The target was a bacterial YdhG-like domain-containing protein. Its binding site lay across several strands and the adjoining loops, a surface of mixed aromatic, aliphatic and charged side chains.

Target sequence: MGTTSTDVEHYLDDLQHPLKDGVLRLRAAILACDPDLTEHVKWNAPSFCRDGQDRVTFRLHPRDELQLVFHRGAGVRADTAEFTFHDPTGLLTWLAPDRAVIDFPDLRAVDVRQAQVVALVRRWVST

Starting design, a 69-residue helical minibinder: QIEEDIEEAKEIYKNYNESDDDKLKKVIKRIVKKAGLLDKYSKEEAEGIAQFLLEILIPEAFEEFIRSQ

Structure prediction before any mutation:
Amino acid sequence: MGTTSTDVEHYLDDLQHPLKDGVLRLRAAILACDPDLTEHVKWNAPSFCRDGQDRVTFRLHPRDELQLVFHRGAGVRADTAEFTFHDPTGLLTWLAPDRAVIDFPDLRAVDVRQAQVVALVRRWVST
Amino acid sequence: QIEEDIEEAKEIYKNYNESDDDKLKKVIKRIVKKAGLLDKYSKEEAEGIAQFLLEILIPEAFEEFIRSQ
């Protein structure tokens, strides 16, 4: 299991969000999938890190979205032009070659997609 | 006026490096205040959301958030 953060726990305790139960389920499942994951609050959101780099970040605002943003951090990495990632699930919506979003419109989407999302996260954070 | 600040933030991010982080944060502070976002969000919330949308998501989402008031 990845390393938990008291700052994330405090953020989540105070969170007012209609899909908060989905946030909690996704957080728990993501931390469980990789022992090298850490978490912190950045950008007013819980963010998961691997090797000191933010890689998967919740988007919960401004419109009560529940989204996971798959990314490679702020700025442009030197290998971005050559970067590829295979998504057999079709869950990722690509906004750029190096960033994509999974949207969860309700708690059923969280439950139905959870196993696939965890598999994607595990592969993504190793890239 | 706020449009000039929005374009400044986008330009700083376009050539972003860690030494420019303070410049970007200052511009985002001005934008958040001018946009009236502090009526709905705390300072830390508004700045964090704005930075995320610009740095990680896409500039269009950042602009939409800034203009939402």

All structures and outcomes described here were predicted by a structural model and have not been verified by experiment.

The starting binder engaged mainly through helix 3, whose Phe52, Glu55, Ile56 and Leu57 covered a target patch including Trp43, Val69, His71 and Ala74. On helix 4, binder Glu64 and Phe65 met target Arg63 and Pro62. Each step altered the best design so far, called the template.

In step 1, variant E55L behaved as an improved binder in the model and became the template. Binder Glu55 had hydrogen-bonded to target Trp43. Leucine gave up that bond but still lay against target Ala74 and kept the backbone hydrogen bond to target Arg99. A bond from binder Tyr13 to the backbone of target Gly75 also disappeared. These losses did not explain the gain, although leucine may be cheaper to bury than a charged carboxylate.

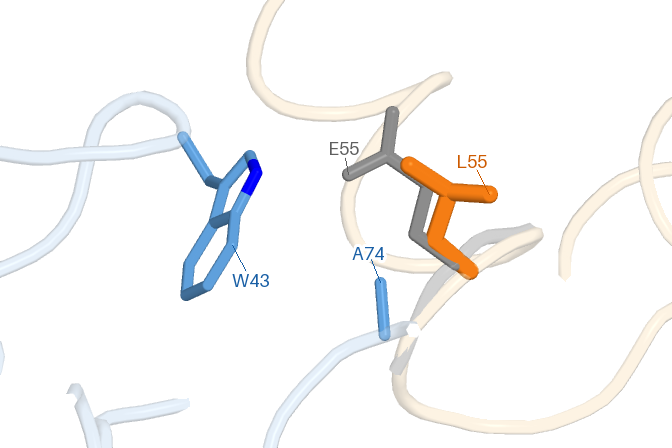
E55L, with the old side chain in gray, the new one in orange, and target Trp43 and Ala74 in blue. The close-ups each come from a single predicted structure, whose polar contacts are dashed; only those that persist from model to model count as bonds in the text.

By the model's reckoning, the A61F variant of step 2 was as good a binder as the template, and it was not kept. On helix 4, phenylalanine reached target Arg59 where alanine had made no lasting contact. However, binder Leu57 and Ile58 both left target Leu95, perhaps cancelling any benefit.

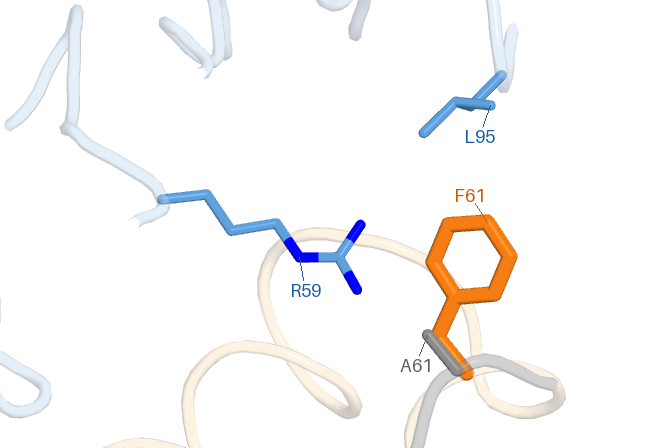
A61F with target Arg59 and Leu95.

Against the template, G48D in step 3 likely lost heavily on binding and was set aside. Binder Gly48, on helix 3, had only grazed target Trp43 and Asn44. Aspartate pressed against the tryptophan, while binder Glu45 lost contact with the asparagine. This small exchange did not account for so large a drop.

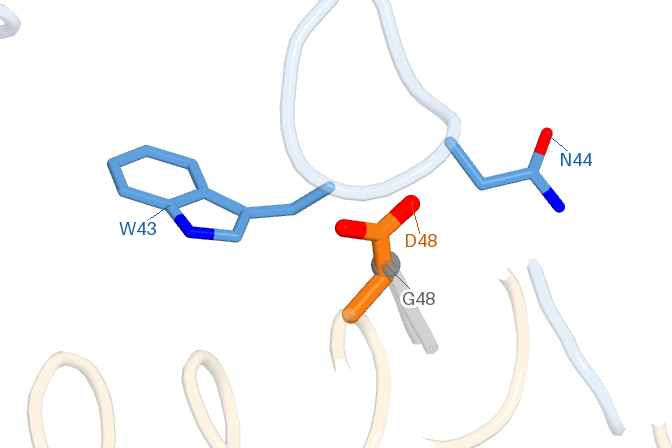
G48D with target Trp43 and Asn44.

Q51M, in step 4, probably made no difference to binding, and the template stood. Glutamine and methionine at this helix 3 position both merely brushed target Trp43, so the more hydrophobic side chain apparently buried little extra surface.

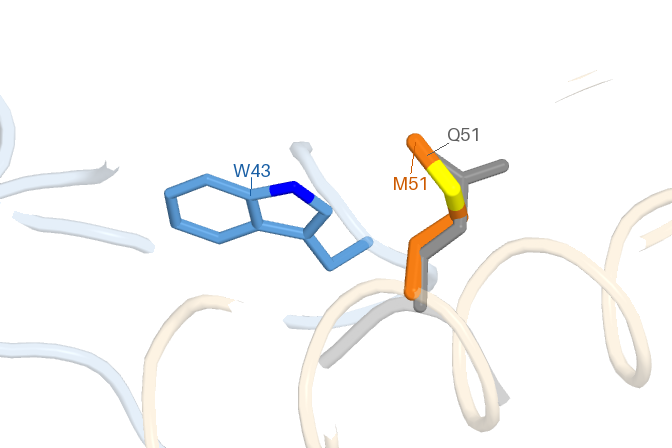
Q51M with target Trp43.

When the binder underwent N17Y, E64K and F65M in step 5, its complex was predicted to form far less readily, and the changes were dropped. Helix 4 lost its salt bridge to target Arg63 and its contact with target Pro62, while binder loop position 17 remained unengaged. The binder shifted, bringing its Leu37, Lys40 and Tyr41 to target Pro62, Asp64 and His61, but giving up contacts with target Ala74 and Leu95. Reversing a charge beside an arginine may have contributed, though no change was tested alone.

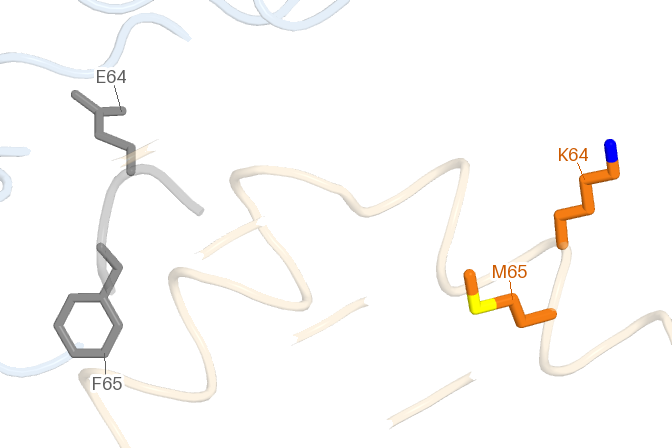
E64K and F65M, with the old binder laid onto the new pose.

In step 6, it seemed that the variant combining G48D, Q51M and I56Y bound more strongly than the template in the model, and all three changes were carried forward. Binder Tyr56, on helix 3, kept isoleucine's contacts with target Trp43, His71, Gly73, Ala74 and Arg99. It also reached target Lys42 and Thr57 and hydrogen-bonded to target Asp54, as a long ring tipped with a hydroxyl can. Binder Asp48 and Met51 both settled against target Trp43, with Asp48 also meeting target Asn44.

Elsewhere, packing increased at target Pro62 and Ala45, while binder Glu45 and Glu64 lost their partners. The tyrosine was a plausible source of the gain, but this step did not isolate it. Notably, a change that had been harmful alone, G48D, was accommodated in combination.

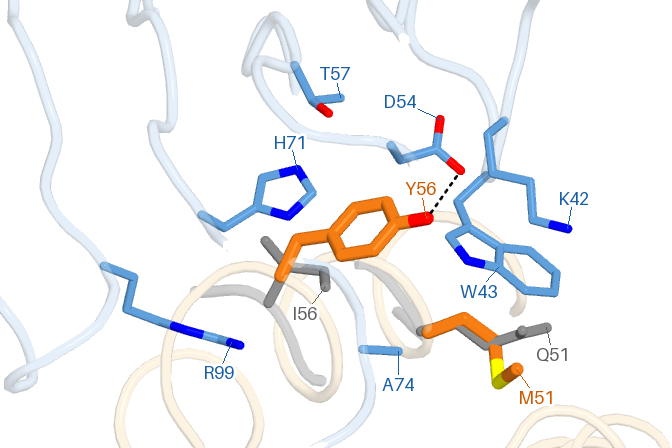
I56Y and Q51M with target residues including Lys42, Trp43, Asp54 and His71.

Variant A61F, retried in step 7, behaved in the model as a binder equivalent to the new template and was not adopted. Unlike alanine, the ring touched target Leu95, but binder Leu57 lost that same contact. One hydrophobic group had apparently just replaced another.

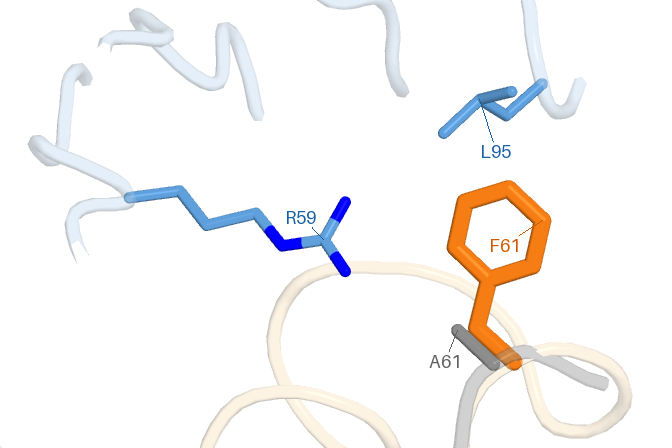
A61F with target Arg59 and Leu95.

By the model's reckoning, the step 8 variant with E18T, L53Q and Y56H was a far weaker binder, and it was discarded. It could not be placed reliably on the target, so its contacts were unknown. In the template, binder Glu18 had been unengaged and Leu53 had only skimmed target Arg59. Losing the well-connected Tyr56 was therefore a reasonable but unproven explanation.

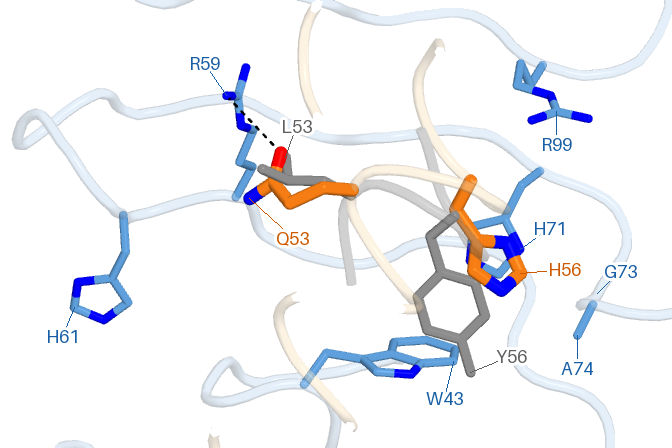
Y56H and L53Q with target residues including Trp43, Arg59 and His71.

Against the template, S19E in step 9 likely tied on binding and was not retained. Neither serine nor glutamate at this helix 2 position made a stable contact, leaving the added charge without a target partner.

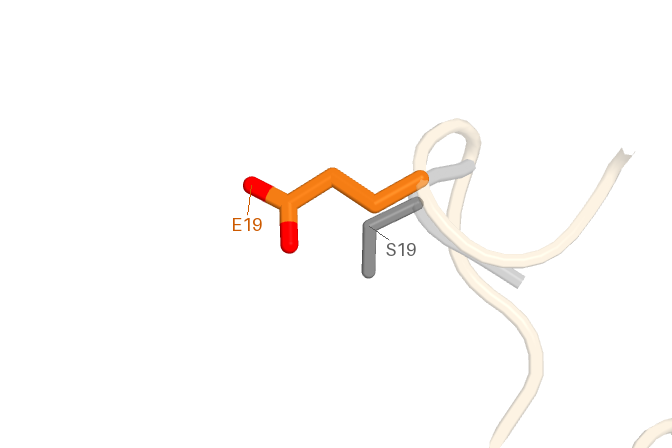
S19E, with no target residue close enough to be drawn.

K25I, in step 10, probably left binding much as it was, so lysine stayed. Isoleucine turned a glancing contact between helix 2 and target Trp43 into closer packing, but this brought no evident benefit.

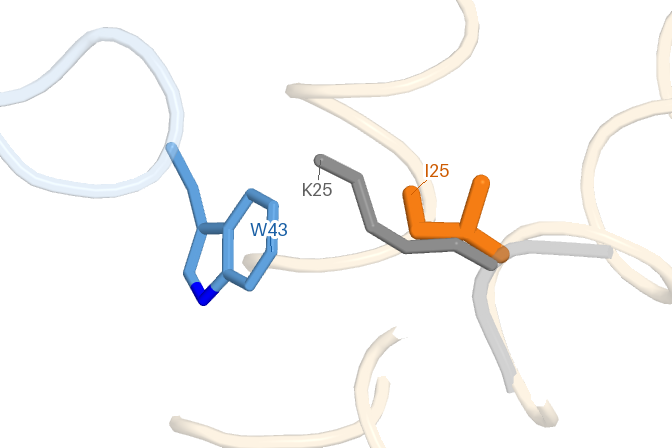
K25I with target Trp43.

With Y56K in step 11, the complex was expected to form far less readily, and tyrosine was retained. Lysine made a salt bridge to target Asp54 and kept the backbone bond to target Arg99, but all of the ring's packing vanished. Pairing with the aspartate apparently could not replace filling the space around it.

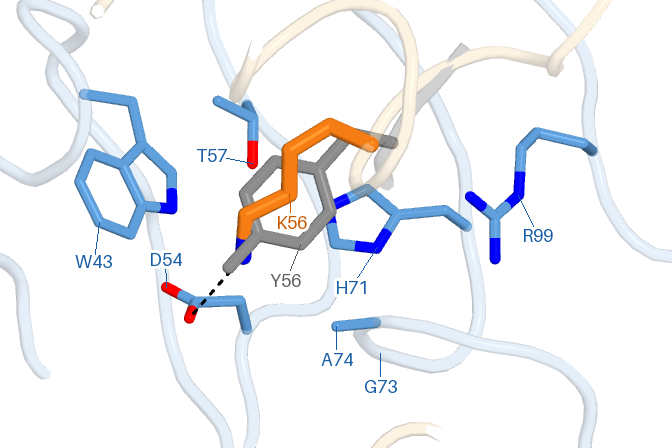
Y56K with target residues including Trp43, Asp54 and Arg99.

It seemed from the prediction that the Y56V variant of step 12 bound far less strongly, and it too was rejected. Valine touched target Trp43, Val69 and His71 but fell short of Lys42 and Asp54. Binder Met51 and Phe52 also lost packing, although binder Leu55 gained a backbone bond to target Gly75. A small hydrophobic side chain appeared insufficient here.

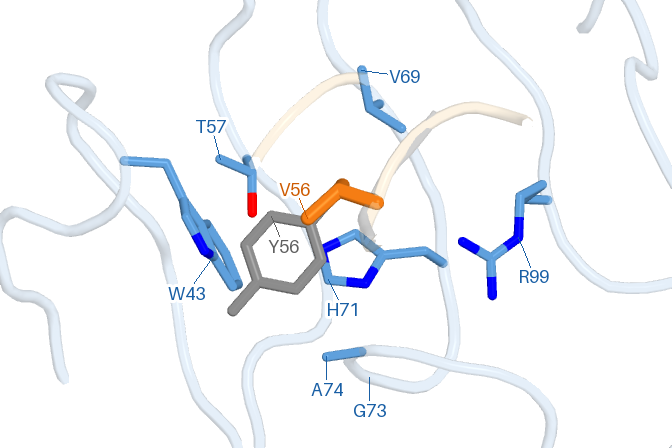
Y56V with target residues including Trp43, Val69 and His71.

In step 13, variant Y56N behaved as a severely compromised binder in the model, leaving the template unchanged. Asparagine kept only the contact with target His71 and the backbone bond to target Arg99. Although able to donate hydrogen bonds, it presumably lacked tyrosine's reach and broad face.

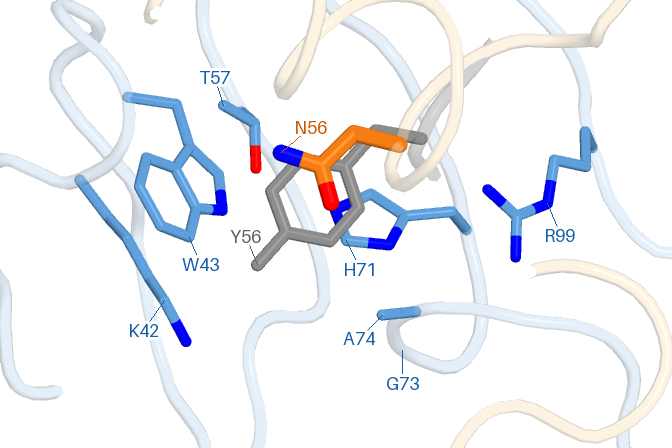
Y56N with target residues including Trp43, His71 and Arg99.

By the model's reckoning, the Y41F variant of step 14 matched the template, and it was not taken up. Either ring in this binder loop rested on target Pro62, suggesting that this tyrosine's hydroxyl mattered little.

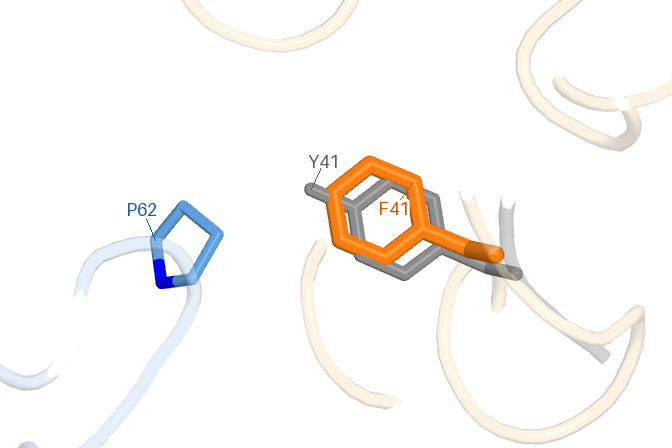
Y41F with target Pro62.

Against the template, D21E, Y56I and I58G together likely lost on binding in step 15 and were not kept. Binder Ile56 still met target Trp43, His71 and Ala74 but could not hydrogen-bond to target Asp54. Glycine removed the contact between binder loop position 58 and target Leu95, and position 21 on helix 2 left target Trp43. New contacts with target Gly75, Pro62 and Arg59 apparently did not compensate, and the loss could not be assigned to one change.

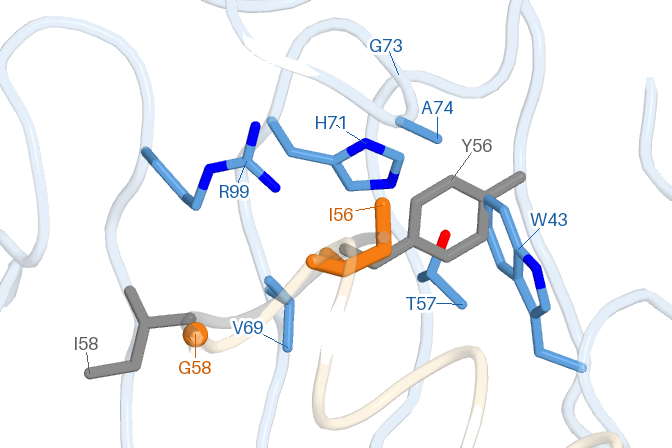
Y56I and I58G with target residues including Trp43, His71 and Ala74.

Y13E, M51S and Y56F, combined in step 16, probably impaired binding severely and were discarded. The model found no dependable arrangement for the complex. Phenylalanine lacked the hydroxyl that had bonded to target Asp54, and serine offered target Trp43 less surface than methionine. Binder Tyr13, on helix 1, had only grazed target Arg99. The individual effects could not be separated.

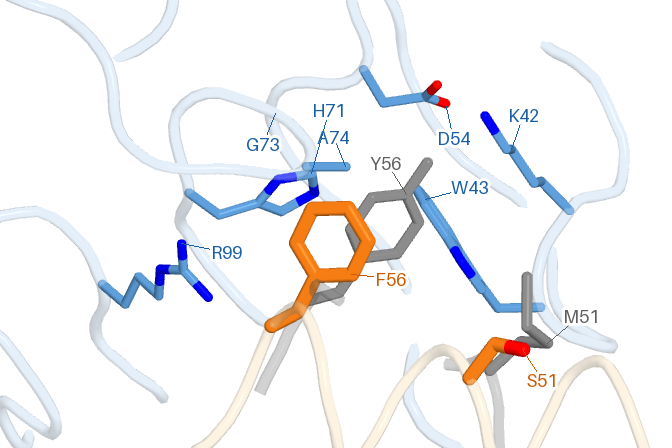
Y56F and M51S with target residues including Trp43, Asp54 and His71.

When the binder underwent L53Q, L55F and L57Q in step 17, its complex was predicted to form far less readily, and the template stood. Again, the binder's placement was uncertain. Binder Leu55 had covered target Trp43 and Ala74, and binder Leu57 had lain against target Arg59, Val69 and Leu95. Two polar amides and a bulkier ring may have disrupted the hydrophobic surface of helix 3.

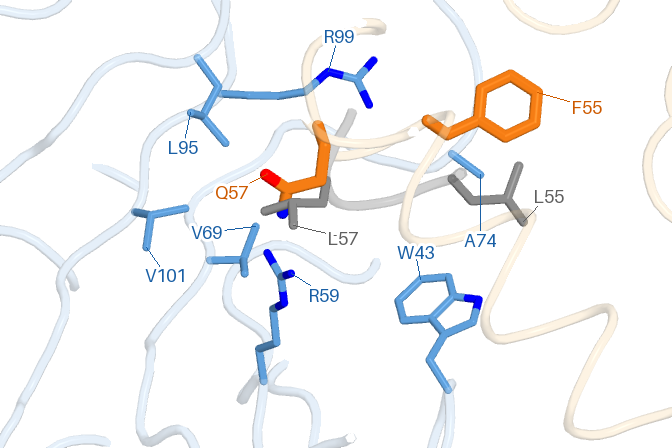
L57Q and L55F with target residues including Trp43, Val69 and Leu95.

In step 18, it seemed that the variant with D21E alone bound more strongly in the model, and it became the template. Like aspartate, binder Glu21 lay against target Trp43, but it added a salt bridge to target Lys42. The extra methylene probably brought the carboxylate within range. The same change had made no such contact in step 15, suggesting that the bridge depended on the surrounding interface.

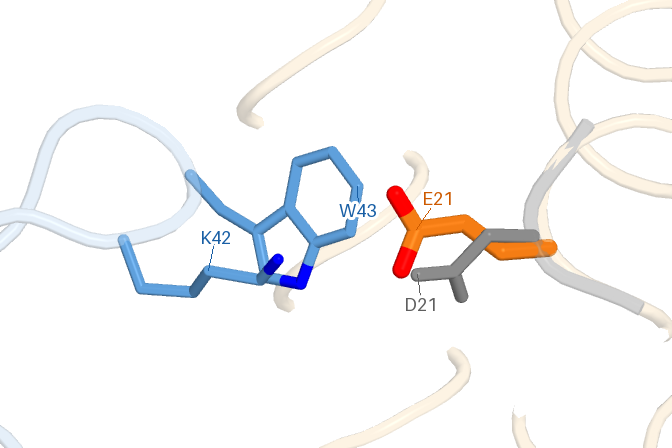
D21E with target Lys42 and Trp43.

In step 19, the variant with L53P, Y56I and I58G behaved as a badly compromised binder in the model and was rejected. The bond to target Asp54 and binder Ile58's contact with target Leu95 were again lost. Binder Glu21 parted from target Lys42, and both it and binder Lys25 left target Trp43. Proline, like leucine, scarcely reached target Arg59, but it may have distorted helix 3.

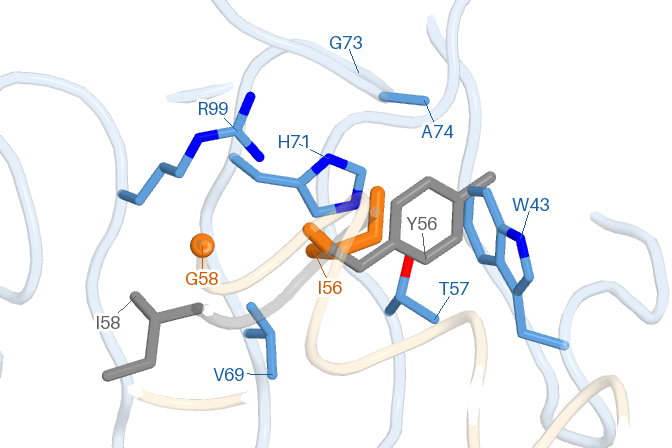
Y56I and I58G with target residues including Trp43, His71 and Ala74.

The best design was the template from step 18, carrying D21E, G48D, Q51M, E55L and I56Y. It was predicted to bind far better than the starting design, and its interface was modelled with confidence.

Final sequence: QIEEDIEEAKEIYKNYNESDEDKLKKVIKRIVKKAGLLDKYSKEEAEDIAMFLLLYLIPEAFEEFIRSQ

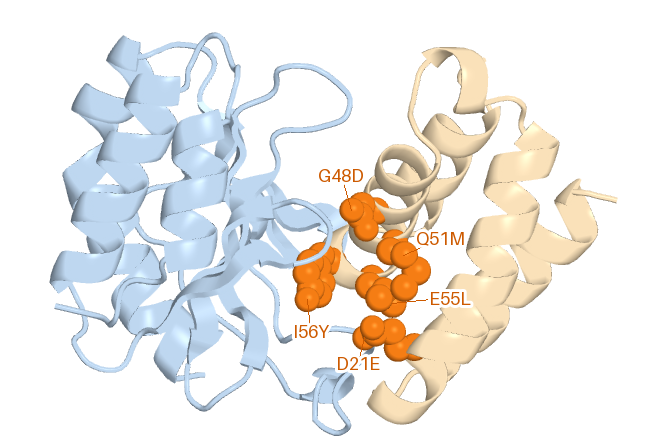
The final complex, with the target in pale blue, the binder in pale orange and the side chains that differ from the start as orange spheres.

Overall, the predictions favored a largely hydrophobic helix 3 as the core of the interface. Binder Phe52 spanned the target strands, Leu57 and Ile58 covered target Leu95, and the backbone of binder positions 55 to 57 hydrogen-bonded to target Arg99. Target Trp43 was surrounded by binder side chains, including Asp48, Met51 and Leu55, the last preferred over glutamate. The clearest preference was for tyrosine at binder position 56, which combined broad aromatic packing with a hydrogen bond to target Asp54. At binder position 21, the model favored an acid long enough to reach target Lys42, while either tyrosine or phenylalanine served at position 41.

The predictions disfavored lysine, valine or asparagine at binder position 56, and Asp48 without its accompanying changes. On the less direct evidence of combined changes, they also argued against glutamine or proline in place of the helix 3 leucines, and against glycine at position 58. Extra hydrophobic contact from binder positions 25 and 61 brought no predicted advantage.